# Fitting a nanobody to KhpA, one design at a time

The surface this nanobody covers is made of helices, a short glycine-rich loop and the edge of a β-sheet. It belongs to KhpA, an RNA-binding protein from Bacillales.

The target sequence is: MKTLLETIVRSLVDHPECVVIRETEQQQSITYAIALHHEDVGKVIGKNGRMIQAIRTVVQAANESKKRIDVRIEE

The starting nanobody is: EVQLVESGGGLVQPGGSLTLSCAASGFTVSDYKQAWYRQAPGKKRELVAGINRGGSTEYMDSVKGRFTISRDNAKNSVYLQMNSLRAEDTAVYYCATIFDSGGFGSYVTIETYLWGQGTLVTVSS

Here is the predicted structure of the unmutated complex.
């Protein structure tokens, strides 16, 4: 999952070298905190939020865990 | 481009008033929750006021009755009316839109804050 998110986010941004993902696993959930350049936040959101929705759909389709996945995008 | 742009900060005397504006581009403000946050020197960023998709508002206790958050959907903008200003209100004020997805029964959620650049409010005699 972490590698999938890295690949997707780095493909969308102008500053892929700034993309850092931290994974935190708990009993019932996994949290991915994604740090990226402040100028790239809008690119990950996409017009009318369409890119962030597409990312969620891909992550949901790829999730083979029995845990919740929480993704947070930070600048 | 998807962004927020704040304006209206400045220097004002105690007891004065100021209106902050936040113009949104690339999305419709009524589709998401918006909030104003502030950060004073040496302090953590704190929620000042919020407005949800349905128009319900919330305020931190110290600003209730003095500050009003509002949204103008025709101008795609959010406002913070600040009245009866005090020295303790001195801070950089940030507009934010909360982009979240997922819902009841979802196994995947995504949350992203979109921030403006901030606007400085100084309350001093």

Residues are numbered sequentially along each chain, not by an antibody convention. Every structure and outcome here is computed by a prediction model, not measured in an assay.

In the starting complex, the binder's CDR3 loop runs alongside the sheet, where Y107, T109 and E111 make backbone hydrogen bonds with target I69, V71 and I73. Between them, binder V108 and I110 reach toward a helix. Binder V2, F99, T112 and L114 gather around target I45, while G26 and Y32 in CDR1 hydrogen-bond to target N48.

Each design is built from, and compared with, the best one so far, called the parent.

## 1. S106D

Does S106D make this a better or a worse binder? A far worse one, by prediction. In CDR3, S106 only grazes target R56 and R68, and the aspartate holds no steady contact at all. An acid might seem suited to those arginines, but no salt bridge forms. Losing such faint contacts hardly explains so large a drop.

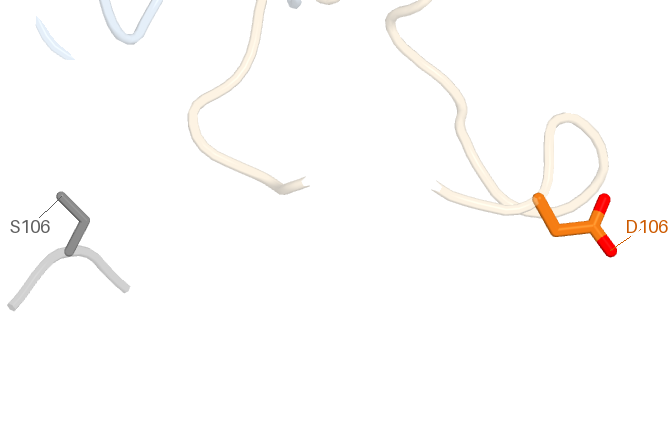
S106D, with the old binder laid onto the new pose, the old side chain gray and the new one orange; target residues, otherwise blue, are too distant to be drawn. Each close-up shows one of several predicted models, with close polar atoms joined by dashes; the text follows the consensus of the predictions, so the two can differ.

## 2. G102N

If G102N is the only difference from the parent, does binding stay the same? No, it is predicted to fall sharply. Glycine and asparagine both just brush target R56, so the contacts offer no explanation. CDR3 may need a backbone shape here that glycine adopts more easily.

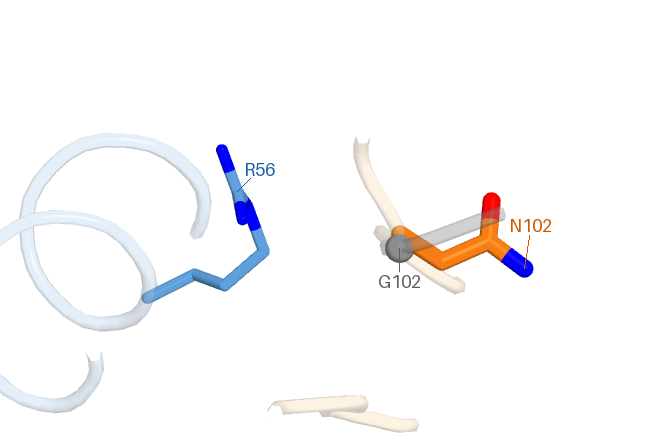
G102N beside target R56.

## 3. F99E

Does F99E damage binding? It does; predicted binding suffers badly. Binder F99 rests against target I45, and with glutamate there the model cannot place the nanobody reliably. A charged group is probably a poor replacement for an aromatic ring beside an isoleucine, which offers it no polar partner.

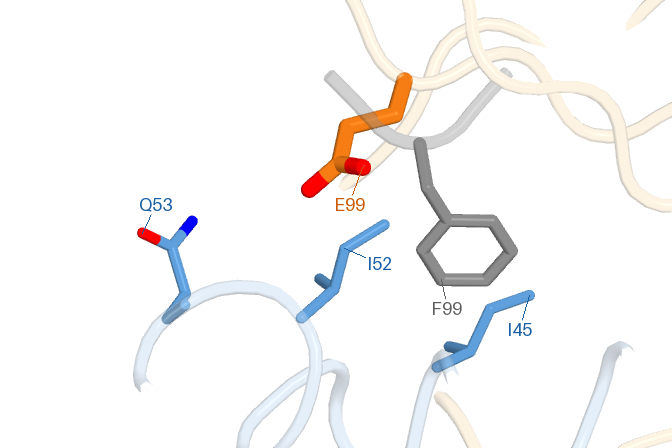
F99E laid onto the parent's pose, with target I45, I52 and Q53.

## 4. V108Y

Is the binder better or worse with V108Y? Much worse, the model predicts. Binder V108 nestles among target R56, V59, Q60 and I69, whereas the tyrosine variant has no dependable binding position. This space between helix and strand may be too tight for a large ring.

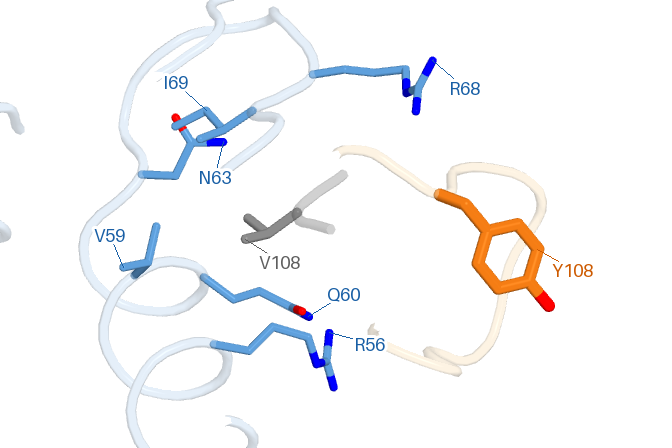
V108Y laid onto the parent's pose, among target R56, V59, Q60 and I69.

## 5. D100Q

With D100Q as the sole change, is binding unchanged? No, it is expected to increase. Neither residue at this CDR3 position touches the target steadily, but the backbone of binder V108 gains a hydrogen bond to target R56. The benefit therefore looks indirect, perhaps a change in how the loop settles. D100Q is carried forward in the new parent.

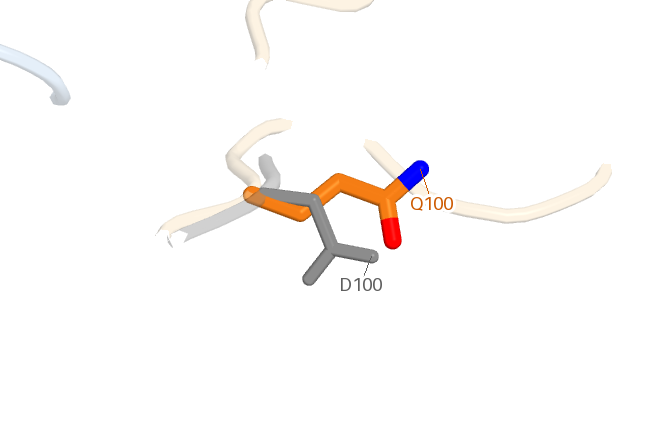
D100Q, with no target residue near enough to draw.

## 6. Y32F/Y107G

Does Y32F/Y107G harm binding? It does, severely, in the prediction, and no trustworthy complex emerges. Phenylalanine lacks the hydroxyl that binder Y32 offers to the backbone of target N48. Glycine removes the binder Y107 side chain, which lies against target K66 and K67 in this parent, and may loosen the backbone paired with target I69. Either substitution, or both, could be responsible.

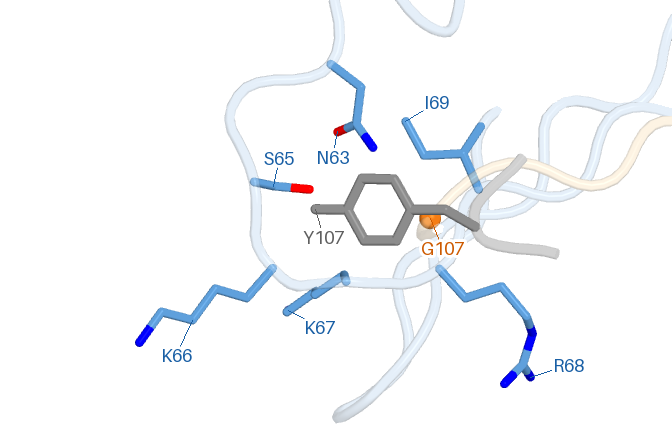
Y107G near target K66, K67, R68 and I69.

## 7. F27L

Does F27L give a better or a worse binder? A worse one, as modelled. Both side chains at this CDR1 position only skim target N48. Elsewhere, however, binder V2 loses its contact with target I45, and binder S101 its contact with target Q53. The phenylalanine may help hold other parts of the binder in place.

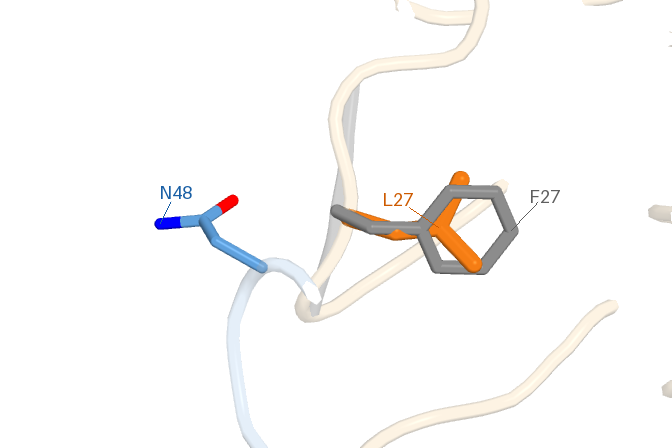
F27L beside target N48.

## 8. F99Y

Would binding hold level if F99Y were the only change? No, computed binding drops steeply. Where binder F99 meets target I45, tyrosine finds no lasting contact. The nanobody shifts, breaking its Y32 hydrogen bond to target N48 and its L114 contact with target I45. The added hydroxyl seems to be poorly accommodated, whether through bulk or polarity.

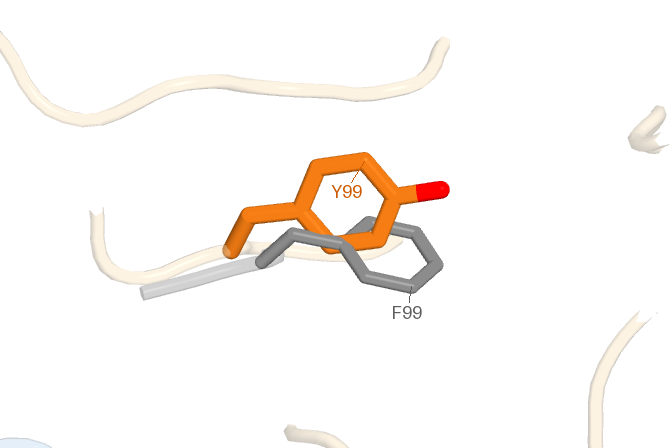
F99Y, with the old binder laid onto the new pose and no target residue within drawing distance.

## 9. S101V

Does S101V damage binding? It doesn't; predicted binding improves. Binder S101 lies against target Q53 and R56. Valine keeps both and also reaches target I52, while binder I110 gains contact with target I73. A small branched hydrocarbon plausibly suits this spot because it extends the nonpolar surface against the helix. S101V joins D100Q in the parent.

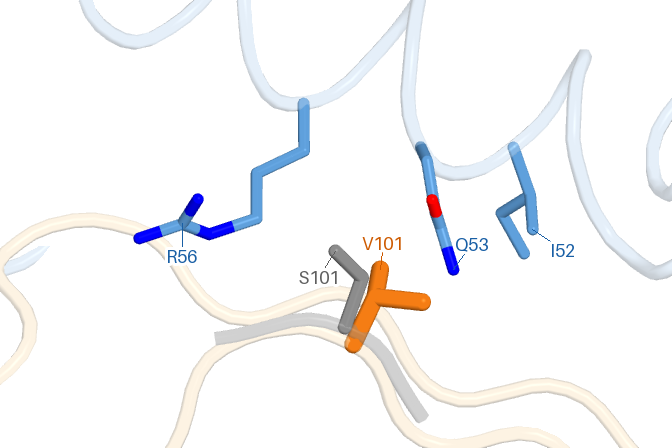
S101V with target I52, Q53 and R56.

## 10. F99M/Y107E

Is F99M/Y107E a change for better or worse? Far worse, by prediction, with no well-defined placement on the target. Methionine replaces the rigid ring beside target I45 with a flexible chain. Glutamate adds charge where the binder's backbone pairs with target I69, and it favors strands less than tyrosine does. Their effects cannot be separated here.

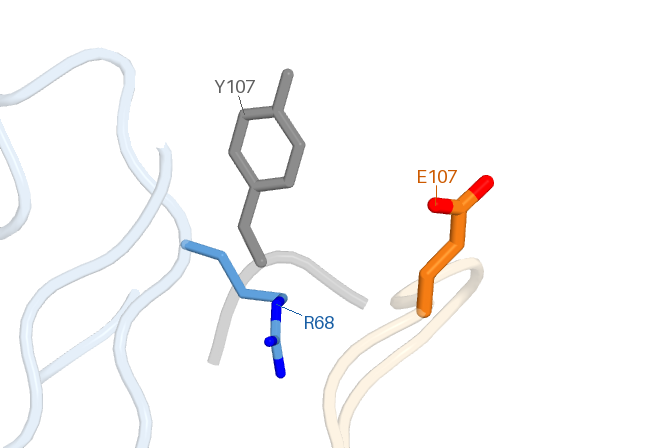
Y107E laid onto the parent's pose, beside target R68.

## 11. T28L/Y113K

If only T28L/Y113K sets a design apart from the parent, does binding stay the same? Yes, it is predicted to be about the same. Binder position 28 grazes target N48 before and after. Binder Y113 brushes target V41, I73 and E75, and lysine still brushes V41 and I73. Both positions appear peripheral, and the parent is kept.

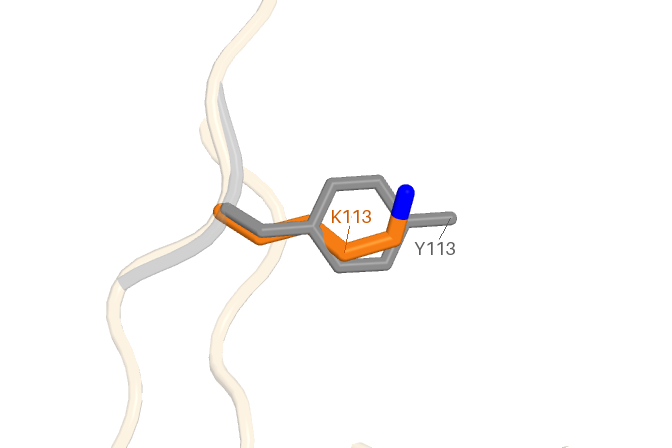
Y113K, with no target residue close enough to show.

## 12. S106D/T112V

Does S106D/T112V hurt binding? It doesn't; modelled binding improves. The hydrogen bond that binder S106 makes to target R56 in this parent becomes a salt bridge. Binder V112 keeps threonine's contacts with target I45, I52 and I73, a nonpolar setting that should suit valine, but gives up a hydrogen bond to the I73 backbone. Binder I110 also loses its contact with target I73.

S106D alone fares very badly in design 1. The intervening CDR3 substitutions may have positioned it to reach the arginine, or T112V may supply the gain. Neither is tested alone in this parent, and both are carried forward.

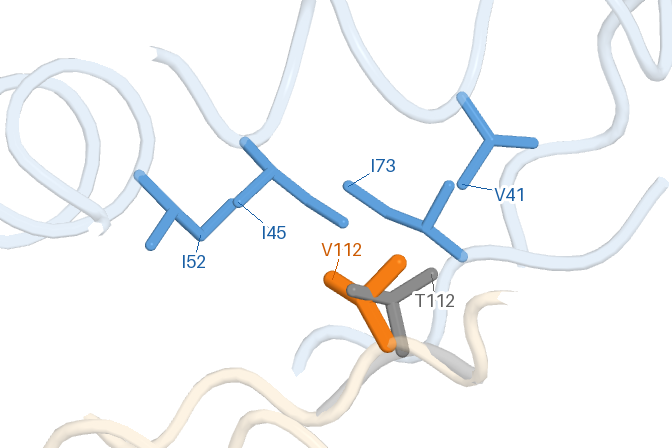
T112V among target V41, I45, I52 and I73.

## 13. F27R

Does F27R leave the binder better or worse? Much worse, the model predicts. Binder F27 has only glancing contact with target N48, yet the arginine variant cannot be placed with any certainty. Together with F27L, this suggests a structural role for the ring that leucine fills imperfectly and a charged chain fills less well still.

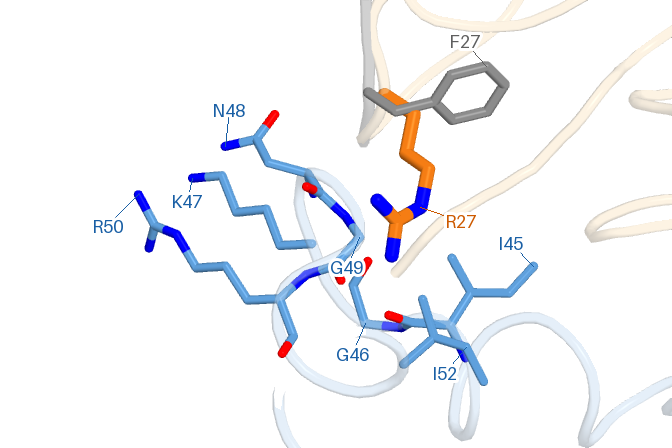
F27R laid onto the parent's pose, near target G46, K47, N48, G49 and R50.

## 14. V108S

Is binding the same with V108S alone? No, a large decrease is predicted, and the binding position becomes uncertain. Serine offers little nonpolar surface to replace valine's against target R56, V59, Q60 and I69. Since tyrosine also fares badly, the site seems to need a side chain that is both compact and hydrophobic.

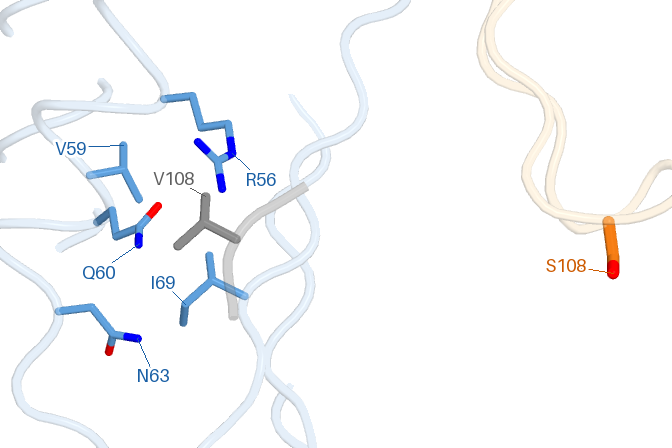
V108S laid onto the parent's pose, among target R56, V59, Q60 and I69.

## 15. L114I

Does L114I impair binding? It does; computed binding suffers greatly. Isoleucine keeps leucine's contact with target I45 and adds target V41, but the nanobody moves and its framework residue V2 comes away from target G42, I45 and G46. Branching closer to the backbone may force that shift, trading a local gain for a wider loss.

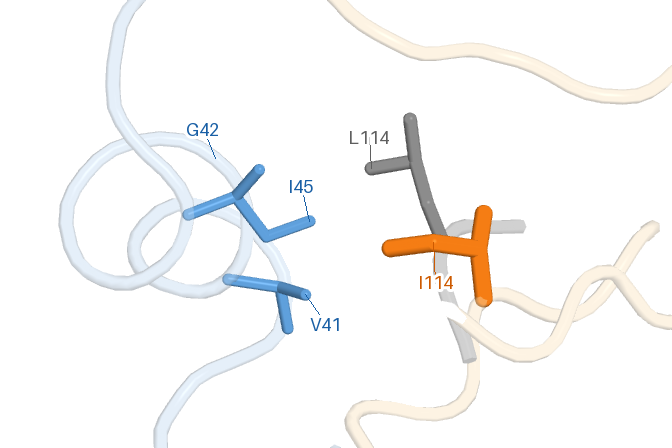
L114I with target V41, G42 and I45.

## 16. F99Y/T109R

Does F99Y/T109R make a better or a worse binder? A far worse one in the prediction, with no reliable arrangement of the complex. Binder T109 pairs with the target strand and hydrogen-bonds to target D70, an acid that arginine could in principle engage. But F99Y, beside target I45, is already damaging alone in design 8, so this says little about T109R.

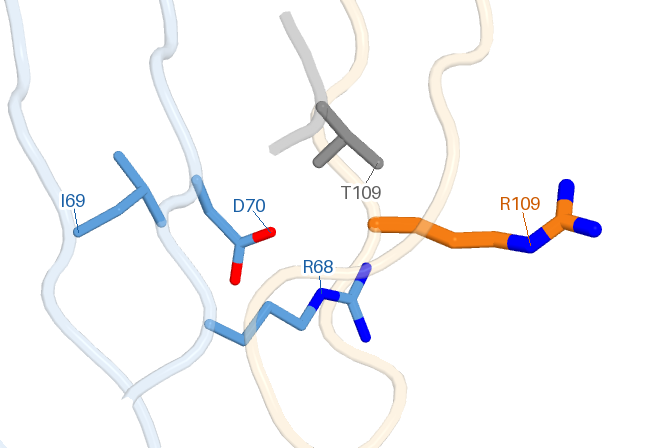
T109R laid onto the parent's pose, alongside target R68, I69 and D70.

## 17. G26S

Would binding stay level with G26S as the only difference? Yes, it is expected to remain roughly the same. Binder position 26 hydrogen-bonds to target N48 backbone to backbone, and serine preserves that bond, which probably explains the tolerance. The parent is retained.

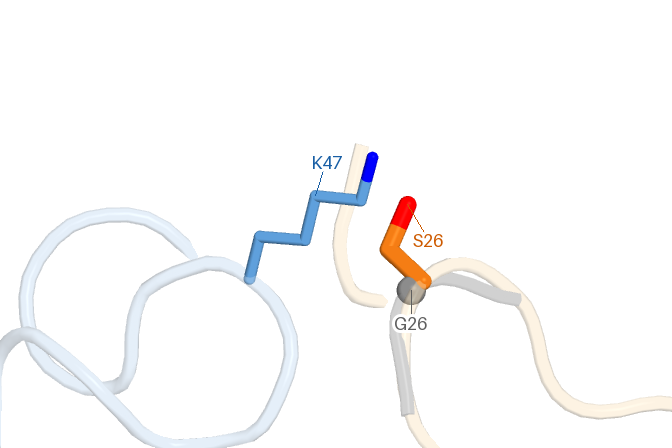
G26S beside target K47.

## 18. F99Y

Does F99Y damage binding in the current parent? It does; predicted binding again suffers heavily. Binder F99 still sits against target I45, and the tyrosine variant has no convincing fit. The substitutions gained since design 8 do not appear to make the hydroxyl any more acceptable.

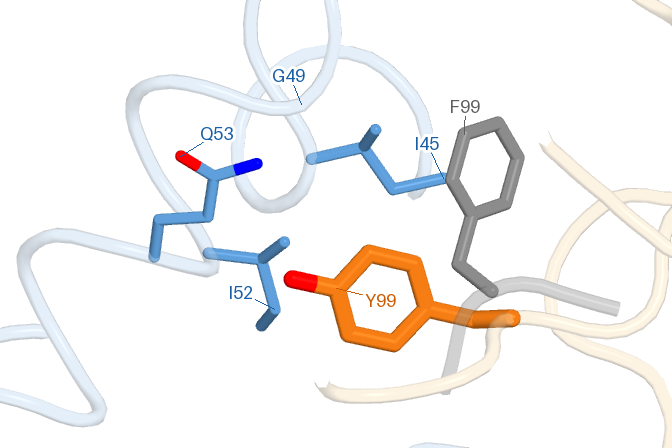
F99Y laid onto the parent's pose, with target I45, G49, I52 and Q53.

## What KhpA wants from a binder

The best overall is design 12, which carries D100Q/S101V/S106D/T112V and is predicted to bind far better than the starting nanobody.

Its sequence is: EVQLVESGGGLVQPGGSLTLSCAASGFTVSDYKQAWYRQAPGKKRELVAGINRGGSTEYMDSVKGRFTISRDNAKNSVYLQMNSLRAEDTAVYYCATIFQVGGFGDYVTIEVYLWGQGTLVTVSS

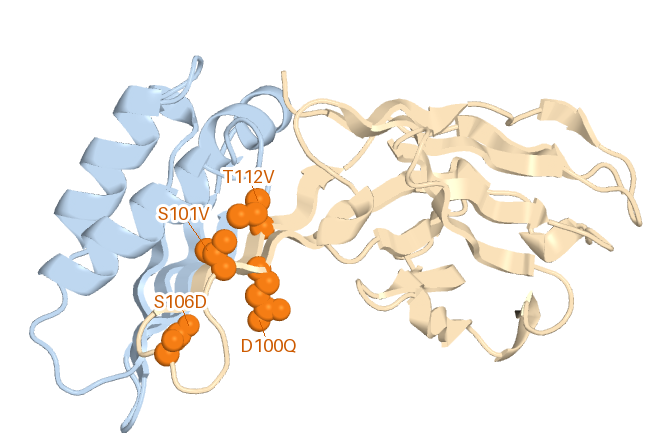
The final complex, with KhpA pale blue, the binder pale orange and the side chains that differ from the start as orange spheres.

The predictions favor a CDR3 that extends the target's sheet, with binder Y107, T109 and E111 pairing through their backbones with target I69, V71 and I73. Hydrophobic side chains alternate with them: a compact valine at binder 108, isoleucine at 110 and valine at 112. Around target I45, the model prefers phenylalanine at binder 99 and leucine at 114, with framework V2 alongside.

Near target I52 and R56, the predictions favor a small hydrophobic residue at binder 101 and glycine at 102, with glutamine over aspartate at 100. Binder D106 can form a salt bridge with target R56, though it features in an improvement only alongside the other carried substitutions.

The changes to avoid are charge or a hydroxyl at binder 99, a bulky or polar residue at 108, isoleucine at 114, and replacement of F27 or G102, which matter despite their faint contacts. Binder positions 26, 28 and 113 accept the substitutions tried with little predicted effect.